The target is a DUF447 family protein from a Candidatus Bathyarchaeota archaeon, possibly a single domain of it: MLEIDGRVTSLLDEVKARTGKKLVLIPRGDIPVRAAVVEGAGEKRIAIQYSPERCEAGDLAHELLRAIRLNDKEWRKMAPAGLEGRRASGWIEALVHTPWILLELRRRGLSSSGILMDNFEAALQYLETEDPPYCHVEDPKLRLVFSAVNYALYLLTKDSVDYGERGVAFGLLYRMKDPTALKLGEEAAKIVKDNGCLTLKEAERAMKEIFKLFDF

The starting binder is a nanobody, numbered sequentially along its chain: QVQLVESGGGLVQAGGSLRLSCAVSGRTLSLLNVGWFRQAPGKEREFVAGIAWSRTSGYVADSAKGRFTISRDNAKNSVYLQMDSLKPEDTALYYCAASIKFFGVSIDSESFYLYWGQGTQVTVSS

Predicted structure:
Amino acid sequence: MLEIDGRVTSLLDEVKARTGKKLVLIPRGDIPVRAAVVEGAGEKRIAIQYSPERCEAGDLAHELLRAIRLNDKEWRKMAPAGLEGRRASGWIEALVHTPWILLELRRRGLSSSGILMDNFEAALQYLETEDPPYCHVEDPKLRLVFSAVNYALYLLTKDSVDYGERGVAFGLLYRMKDPTALKLGEEAAKIVKDNGCLTLKEAERAMKEIFKLFDF
Amino acid sequence: QVQLVESGGGLVQAGGSLRLSCAVSGRTLSLLNVGWFRQAPGKEREFVAGIAWSRTSGYVADSAKGRFTISRDNAKNSVYLQMDSLKPEDTALYYCAASIKFFGVSIDSESFYLYWGQGTQVTVSS
């Protein structure tokens, strides 16, 4: 069904044309997200795993667009030295590419509201059940950064996804349980918005500023 | 809450085999993927293999393809990495990691996995 949606089919062709790489879609049940790019597919391939039961056209399109950004020859992977910086770089990379991906989805009449809502619900569950959220992460800095990134992502996506009353609860719980992450998340989201992040150069600048915000 | 405990590491001669185990305990509702990573001295930690909690077979990185197999045992709540035809280049600290529900990262990235074990040492001698 996904592969007969004309908007998805057009984007499959765009990925191949823009990146010059072979695109492989791998159906896989019960992965924790609806779709995800696999980076270890080799320099000439782009592989995306997706859940056949849960993945909708907009979810797959989100990862196809991310693959375009990450495989653009003008994009340079950025990771500060050390395990903390390398682990955090993927989270921050997701933030800085979000504005362009949401814009391109909207232009195609698509939405990744399924994958975004799943992420929000998971984050809300940790916020509700742990104090602070993610308290079992072995590195306190990584716990704080991940929490802040999730709040930033909520701020960057709440105009594209109707989180409803749970969105209000999310903000209140962050204020009560993780106010430092809330403040850092607000600052990270502002950095993304102020840079625009529609061009790769803008996204690169935002990523460097966010690394500095988190003291990497 | 979530705990991941690796075991089965040790010293083995080149060409030999080892089986690593990752025992998973605690809150398992959020564990949809378990992955193995390794870090050799002086190198960055790299993805080795991953398996979705509901699947009997998984995905293995190109560097280990044909030599390593990932599997799981639901009765023991454990995931295994069978390593055959070991090479000195496989010498590393091997970590078990559990995925989270966070989109926007690659499934074989360290960033996809929030919860990590302490690691088990594998040393392959010439």

The site is largely helical. The target's Trp91, Ala94, Leu116, Phe146, Val149 and Leu153 form a hydrophobic patch, bordered by a strand and loops running from Arg28 to Gly40 and by a loop carrying Tyr134, His136 and Val137. The binder engages it mostly through CDR3, which sets Phe102 and Phe103 against the patch. Every structure and outcome here reflects how a prediction model sees the interface, and none comes from an experiment. Each variant is built on and compared with the reference, the best design so far.

Lys101 to Leu, in the binder's CDR3, ranks higher than the starting design. The lysine only grazes the target's Pro32, Asn119 and Ala122, whereas leucine rests against Asp118, Asn119 and Ala122. A compact nonpolar side chain probably settles on this helix more readily than a long, charged one. The variant becomes the reference.

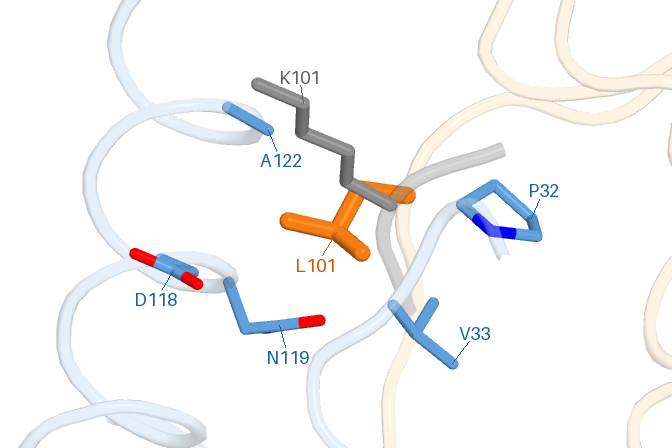
Lys101 to Leu near Asp118, Asn119 and Ala122, with the old side chain gray, the new one orange and target residues blue. These views use one predicted model apiece and draw its polar contacts as dashes; the description keeps to bonds found in a majority of the models.

Tyr59 to Met, in CDR2, gives a far poorer predicted binder. The tyrosine lies just within reach of the target's Arg28 and Gln49, and methionine makes firmer contact with Gln49. In CDR3, Leu101 loses the target's Asn119 and Phe102 loses its Leu153, but the local contacts do not explain so large a fall.

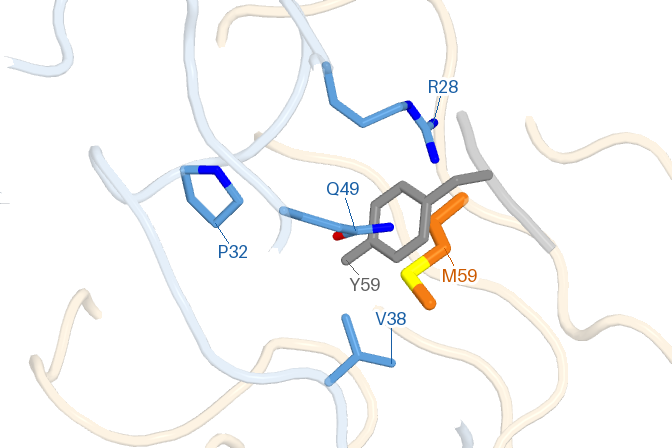
Tyr59 to Met, with the target's Arg28 and Gln49.

Ser106 to Gly, in CDR3, leaves the ranking about level. Serine's hydrogen bonds to the target's Glu39 and Arg66 disappear, while the binder's Ser109 picks up a bond to Glu39. That exchange may offset the loss. Serine stays in the reference.

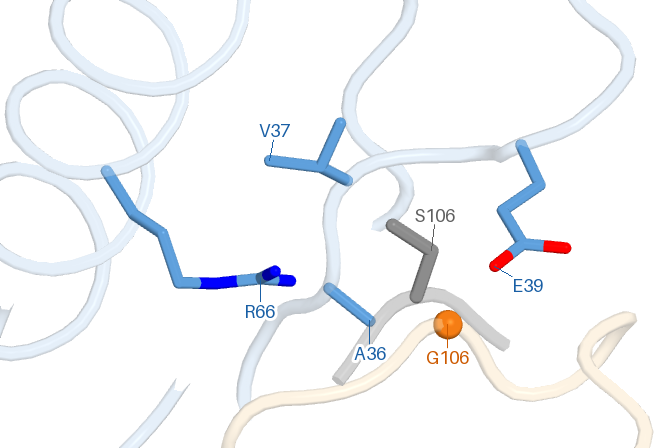
Ser106 to Gly, with the target's Ala36, Val37, Glu39 and Arg66.

Phe103 to Leu, also in CDR3, ranks lower. Leucine keeps the contacts with the target's Leu116, Asn119 and Leu153, along with the backbone hydrogen bond to Asn119, but no longer reaches His62 or Ile115. Hydrophobic character alone seems insufficient where the larger ring spans more surface.

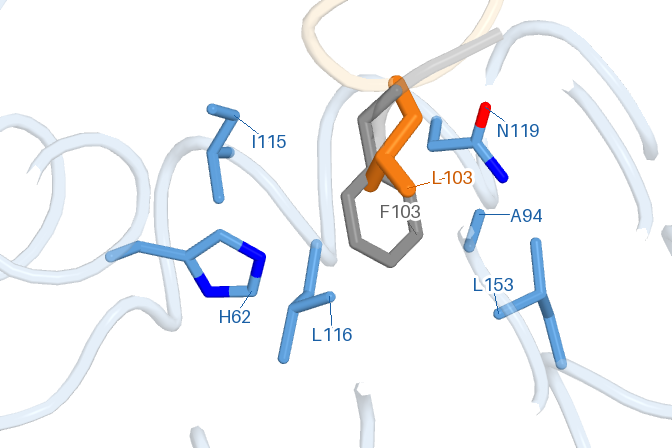
Phe103 to Leu among the target's His62, Ile115, Leu116, Asn119 and Leu153.

With Ser111 to Phe, in CDR3, the design ranks far lower. Serine sits against the target's Gly90 and hydrogen-bonds to the backbone of Arg87 and Gly90, while its own backbone bonds to Trp91. Phenylalanine gives these up and lies against Leu83, Arg86 and Arg87. A helical glycine lets a small residue approach the main chain closely, and a bulky ring with no hydroxyl probably cannot use that opening.

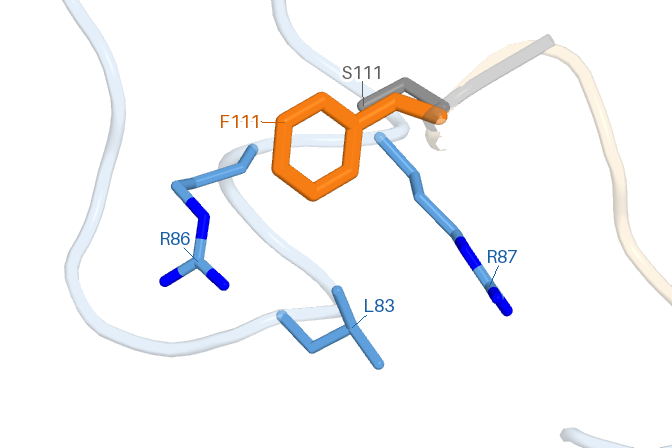
Ser111 to Phe, with the old binder laid onto the new pose, beside the target's Leu83, Arg86 and Arg87.

Leu29 to Trp, in CDR1, makes little difference to the ranking. Leucine only brushes the target's Gln125 and Tyr126, and tryptophan finds no lasting partner. The extra bulk appears to stay outside the interface, and the change is not kept.

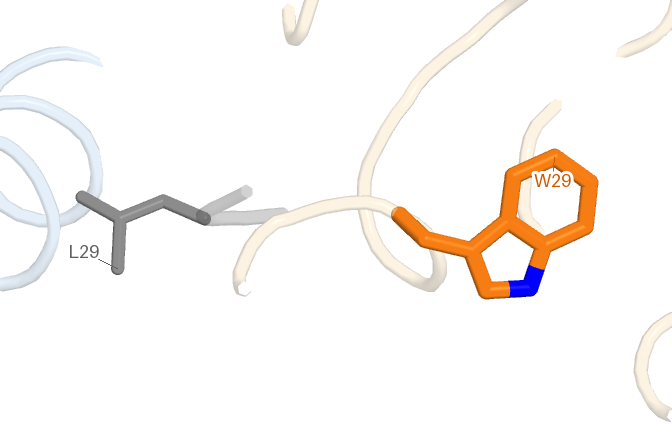
Leu29 to Trp, with the old binder laid onto the new pose and no target residue close enough to draw.

Leu29 to Phe, Phe103 to Tyr and Ser111 to Ile together make a poorer predicted binder. The pose shifts, and Phe29 has no stable contact. Tyr103 preserves the old ring's contacts and adds the target's Ala94. Ile111 leans on Arg86 and Arg87, keeping a bond to Arg87 through its own backbone but losing Gly90 and Trp91. The earlier result at position 111 makes this a plausible cause, though the changes cannot be separated.

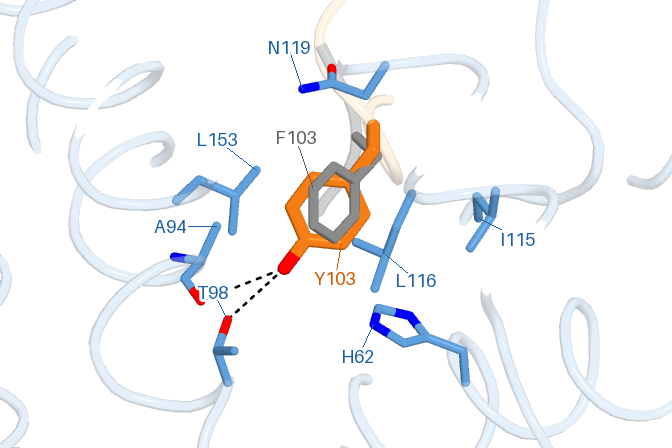
Phe103 to Tyr among the target's His62, Ala94, Ile115, Leu116, Asn119 and Leu153.

Gly58 to Ala in CDR2, combined with Ser106 to His and Tyr115 to Asp in CDR3, ranks far lower. In the reference, Gly58 skirts the target's Arg28 and Asp30, Ser106 bonds to Glu39 and Arg66, and Tyr115 lies against His136 and Val137. The variant cannot be placed on the target with confidence, so there are no reliable new contacts to show which change matters.

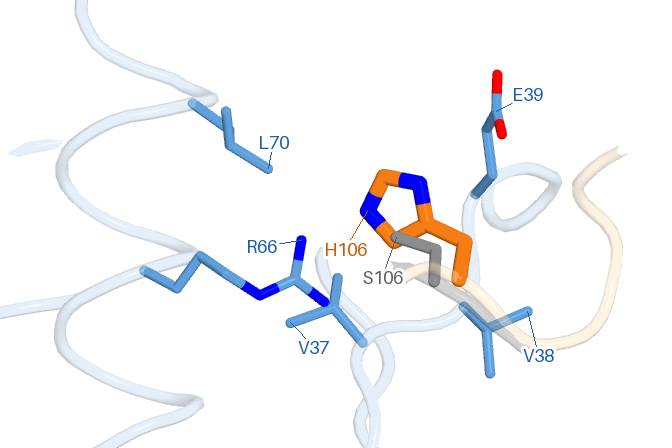
Ser106 to His, with the target's Val37, Glu39 and Arg66.

Leu114 to Asp, in CDR3, yields a much poorer predicted binder. Leucine nestles among the target's Trp91, Val137 and Phe146, and its backbone bonds to Arg87. Aspartate trades these for a hydrogen bond to Tyr126 and contact with His136. A carboxylate is costly to strip of water, which probably makes it a poor occupant of this nonpolar corner.

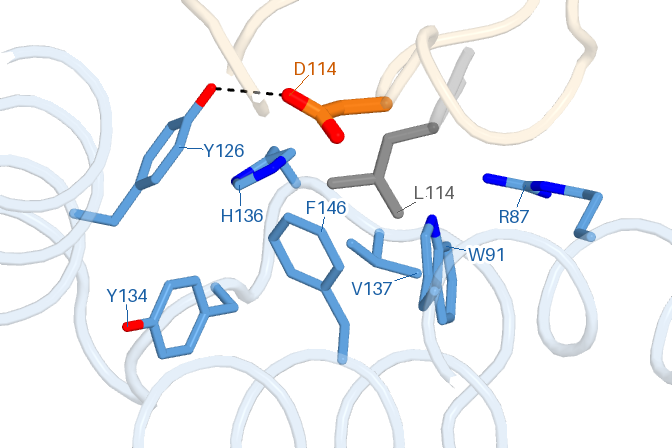
Leu114 to Asp, with the target's Trp91, Tyr126, His136, Val137 and Phe146.

Leu101 to Ile ranks lower. Isoleucine retains the target's Ala122 but loses Asp118 and Asn119, and the binder's Ile107 loses its backbone bond to the target's Val37. Since the side chains are isomers, shape is the likely cause: branching next to the backbone may shorten the reach or disturb the loop.

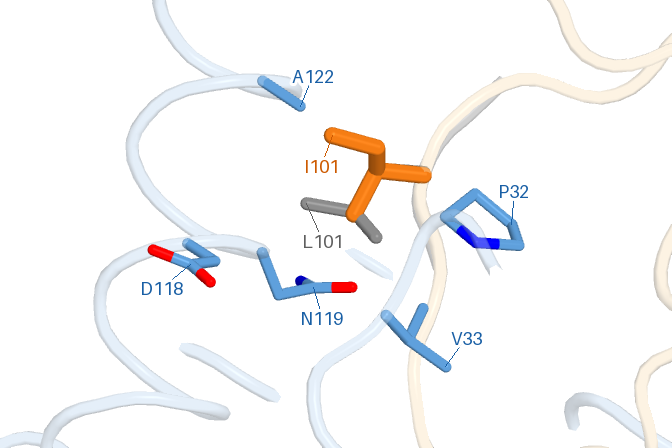
Leu101 to Ile, with the target's Asp118, Asn119 and Ala122.

Leu32 to Pro in CDR1, with Gly104 to Leu and Ser106 to Gly in CDR3, produces a better predicted binder. Position 104 exchanges a backbone hydrogen bond to the target's Arg66 for side-chain contact with Leu116 and Leu153. The binder's new proline loses contact with the target's Pro32, and Gly106 again gives up serine's hydrogen bonds. Leu101 also leaves Asp118 and Asn119, so those contacts are evidently dispensable here.

Fuller coverage of the hydrophobic patch by Leu104 is a reasonable explanation, especially as Gly106 alone is neutral, but no variant isolates it. All three changes enter the reference.

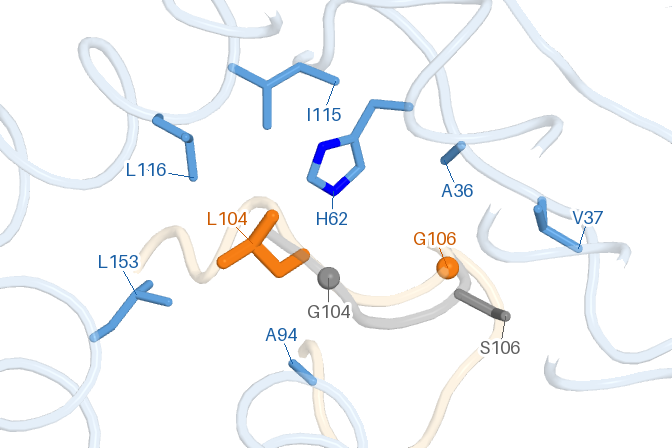
Gly104 to Leu and Ser106 to Gly, with the target's Ala36, Val37, Leu116 and Leu153.

Ile100 to Phe, in CDR3, ranks about the same as the reference. Isoleucine touches the target's Tyr126, Tyr134 and Phe146, while phenylalanine keeps only Tyr126. An added ring brings no evident benefit among these aromatic residues, and isoleucine stays.

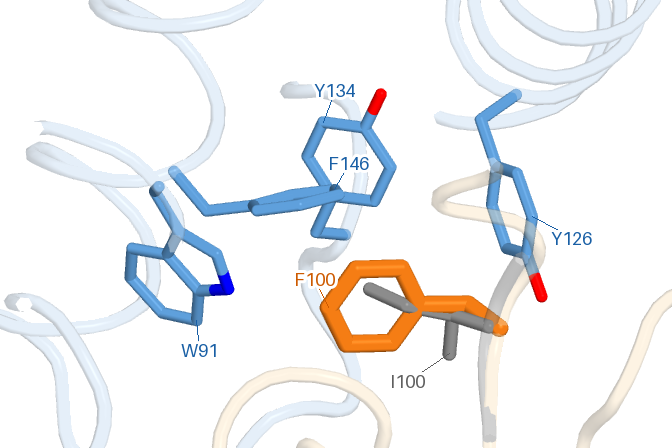
Ile100 to Phe, with the target's Tyr126, Tyr134 and Phe146.

Ile107 to Thr, Ser109 to Gly and Leu114 to Pro, all in CDR3, lower the ranking. Threonine keeps the target's Pro32 and Val33 but loses Ile31, and glycine cannot make serine's hydrogen bond to Glu39. Proline retains Phe146 and gains Tyr134 and a backbone bond to Arg87, at the cost of Trp91 and Val137. Each change surrenders something, so any of them could contribute.

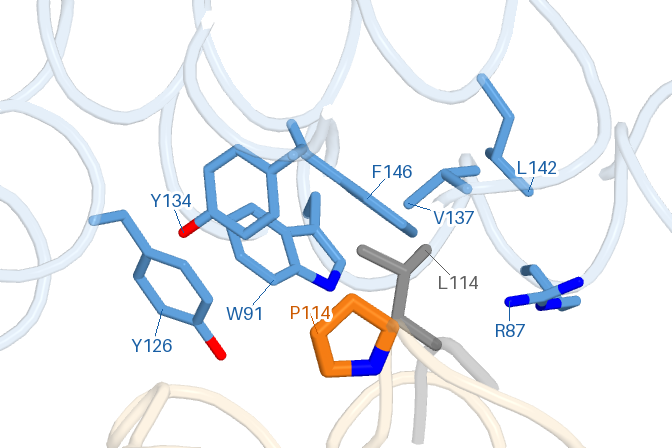
Leu114 to Pro, with the target's Trp91, Tyr134, Val137 and Phe146.

Tyr59 to Pro leaves the design on a par with the reference. Tyrosine by now rests against the target's Ile31, and proline keeps that contact while adding Arg28. An aromatic ring is apparently unnecessary here, which leaves the earlier methionine result unexplained. The reference retains tyrosine.

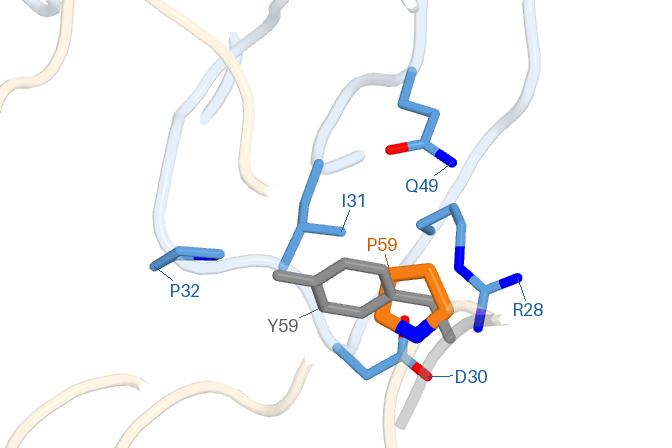
Tyr59 to Pro, with the target's Arg28 and Ile31.

Leu29 to Lys and Asn33 to Leu in CDR1, together with Phe102 to Asn in CDR3, give a poorer predicted binder. Leu29 in this reference contacts the target's Tyr126, Thr129 and Glu130, whereas lysine merely skims Gln125. Position 33 stays against the target's Pro32. Asn102 keeps Trp91 but loses Ala94, Phe146 and Val149, and the binder's Leu104 comes away from Leu116 and Leu153. A small polar group in the middle of the hydrophobic patch is the likeliest cause, although it is not tested alone.

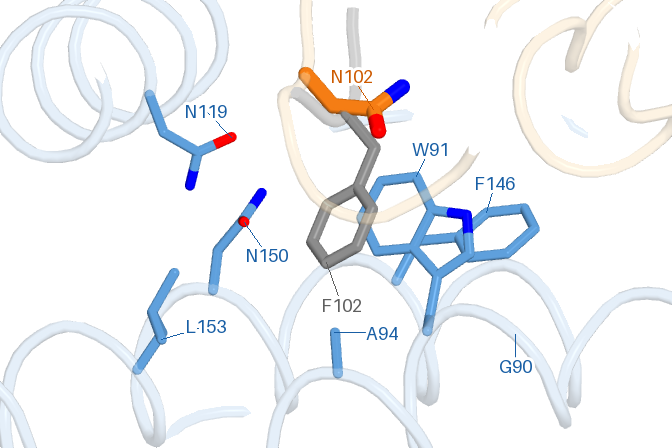
Phe102 to Asn, with the target's Trp91, Ala94 and Phe146.

Tyr59 to Arg, Leu104 to Tyr and Val105 to Met together rank much lower. Arginine loses the target's Ile31 and brings its positive charge close to Arg28. Tyr104 meets Ala94 and Ile115 instead of Leu116 and Leu153, while Met105 keeps valine's contact with Gly90. Charge repulsion and a poorer fit to the patch are both credible, and their shares are unknown.

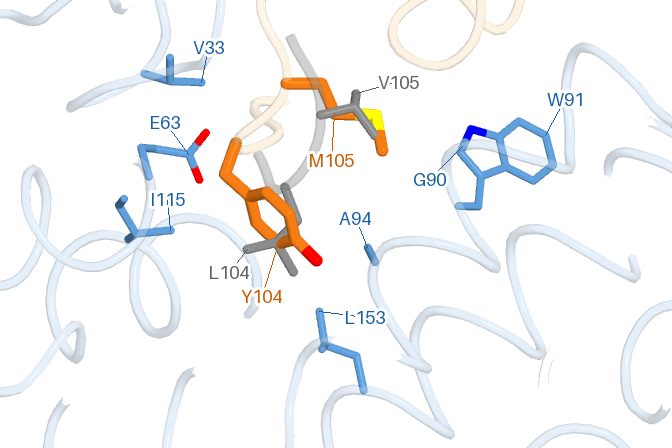
Leu104 to Tyr and Val105 to Met, with the target's Gly90, Ala94, Ile115 and Leu153.

Ile100 to Pro ranks higher. Proline keeps the target's Tyr126 and Phe146 and releases Tyr134, which the binder's Leu114 now touches. The neighboring Leu101 moves from the target's Ala122 to its Pro32. Since position 100 gains no partner, the benefit may come from proline restraining CDR3 in a suitable shape. This change is kept.

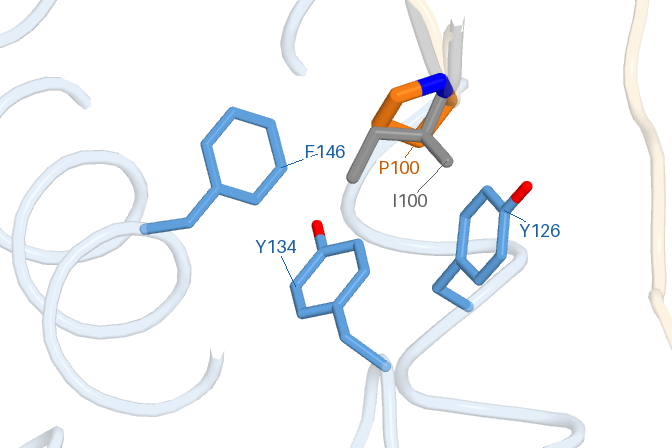
Ile100 to Pro, with the target's Tyr126, Tyr134 and Phe146.

That variant is the best overall. It carries Leu32 to Pro, Ile100 to Pro, Lys101 to Leu, Gly104 to Leu and Ser106 to Gly, ranks far above the start and has a confidently predicted interface.

Its sequence is: QVQLVESGGGLVQAGGSLRLSCAVSGRTLSLPNVGWFRQAPGKEREFVAGIAWSRTSGYVADSAKGRFTISRDNAKNSVYLQMDSLKPEDTALYYCAASPLFFLVGIDSESFYLYWGQGTQVTVSS

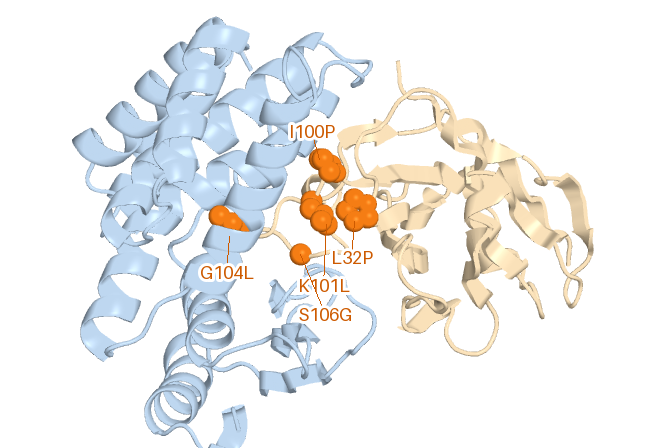
The final complex, with the target pale blue, the binder pale orange and the side chains that differ from the start as orange spheres.

Against this target, the predictions favor a CDR3 that covers the hydrophobic patch with well-fitted nonpolar side chains. The binder's Phe102 lies against the target's Trp91, Ala94, Phe146 and Val149, Leu104 against Leu116 and Leu153, and Leu114 against Trp91, Val137 and Phe146, though the evidence for positions 102 and 104 comes from combined changes. In single changes, phenylalanine outranks leucine at 103, leucine outranks lysine and isoleucine at 101, and proline outranks isoleucine at 100.

Around this core, the predictions favor a small hydrogen-bonding residue at binder position 111, where serine meets the target's backbone at Arg87 and Gly90. Ile107 rests against the target's Ile31, Pro32 and Val33, and Asp108 and Ser109 bond to its Glu39, while position 106 can do without a side chain. The predictions argue most clearly against bulk at 111, a negative charge at 114 and, for reasons unclear, methionine at 59. More tentatively, they disfavor a small polar residue at 102 and a positive charge beside the target's Arg28.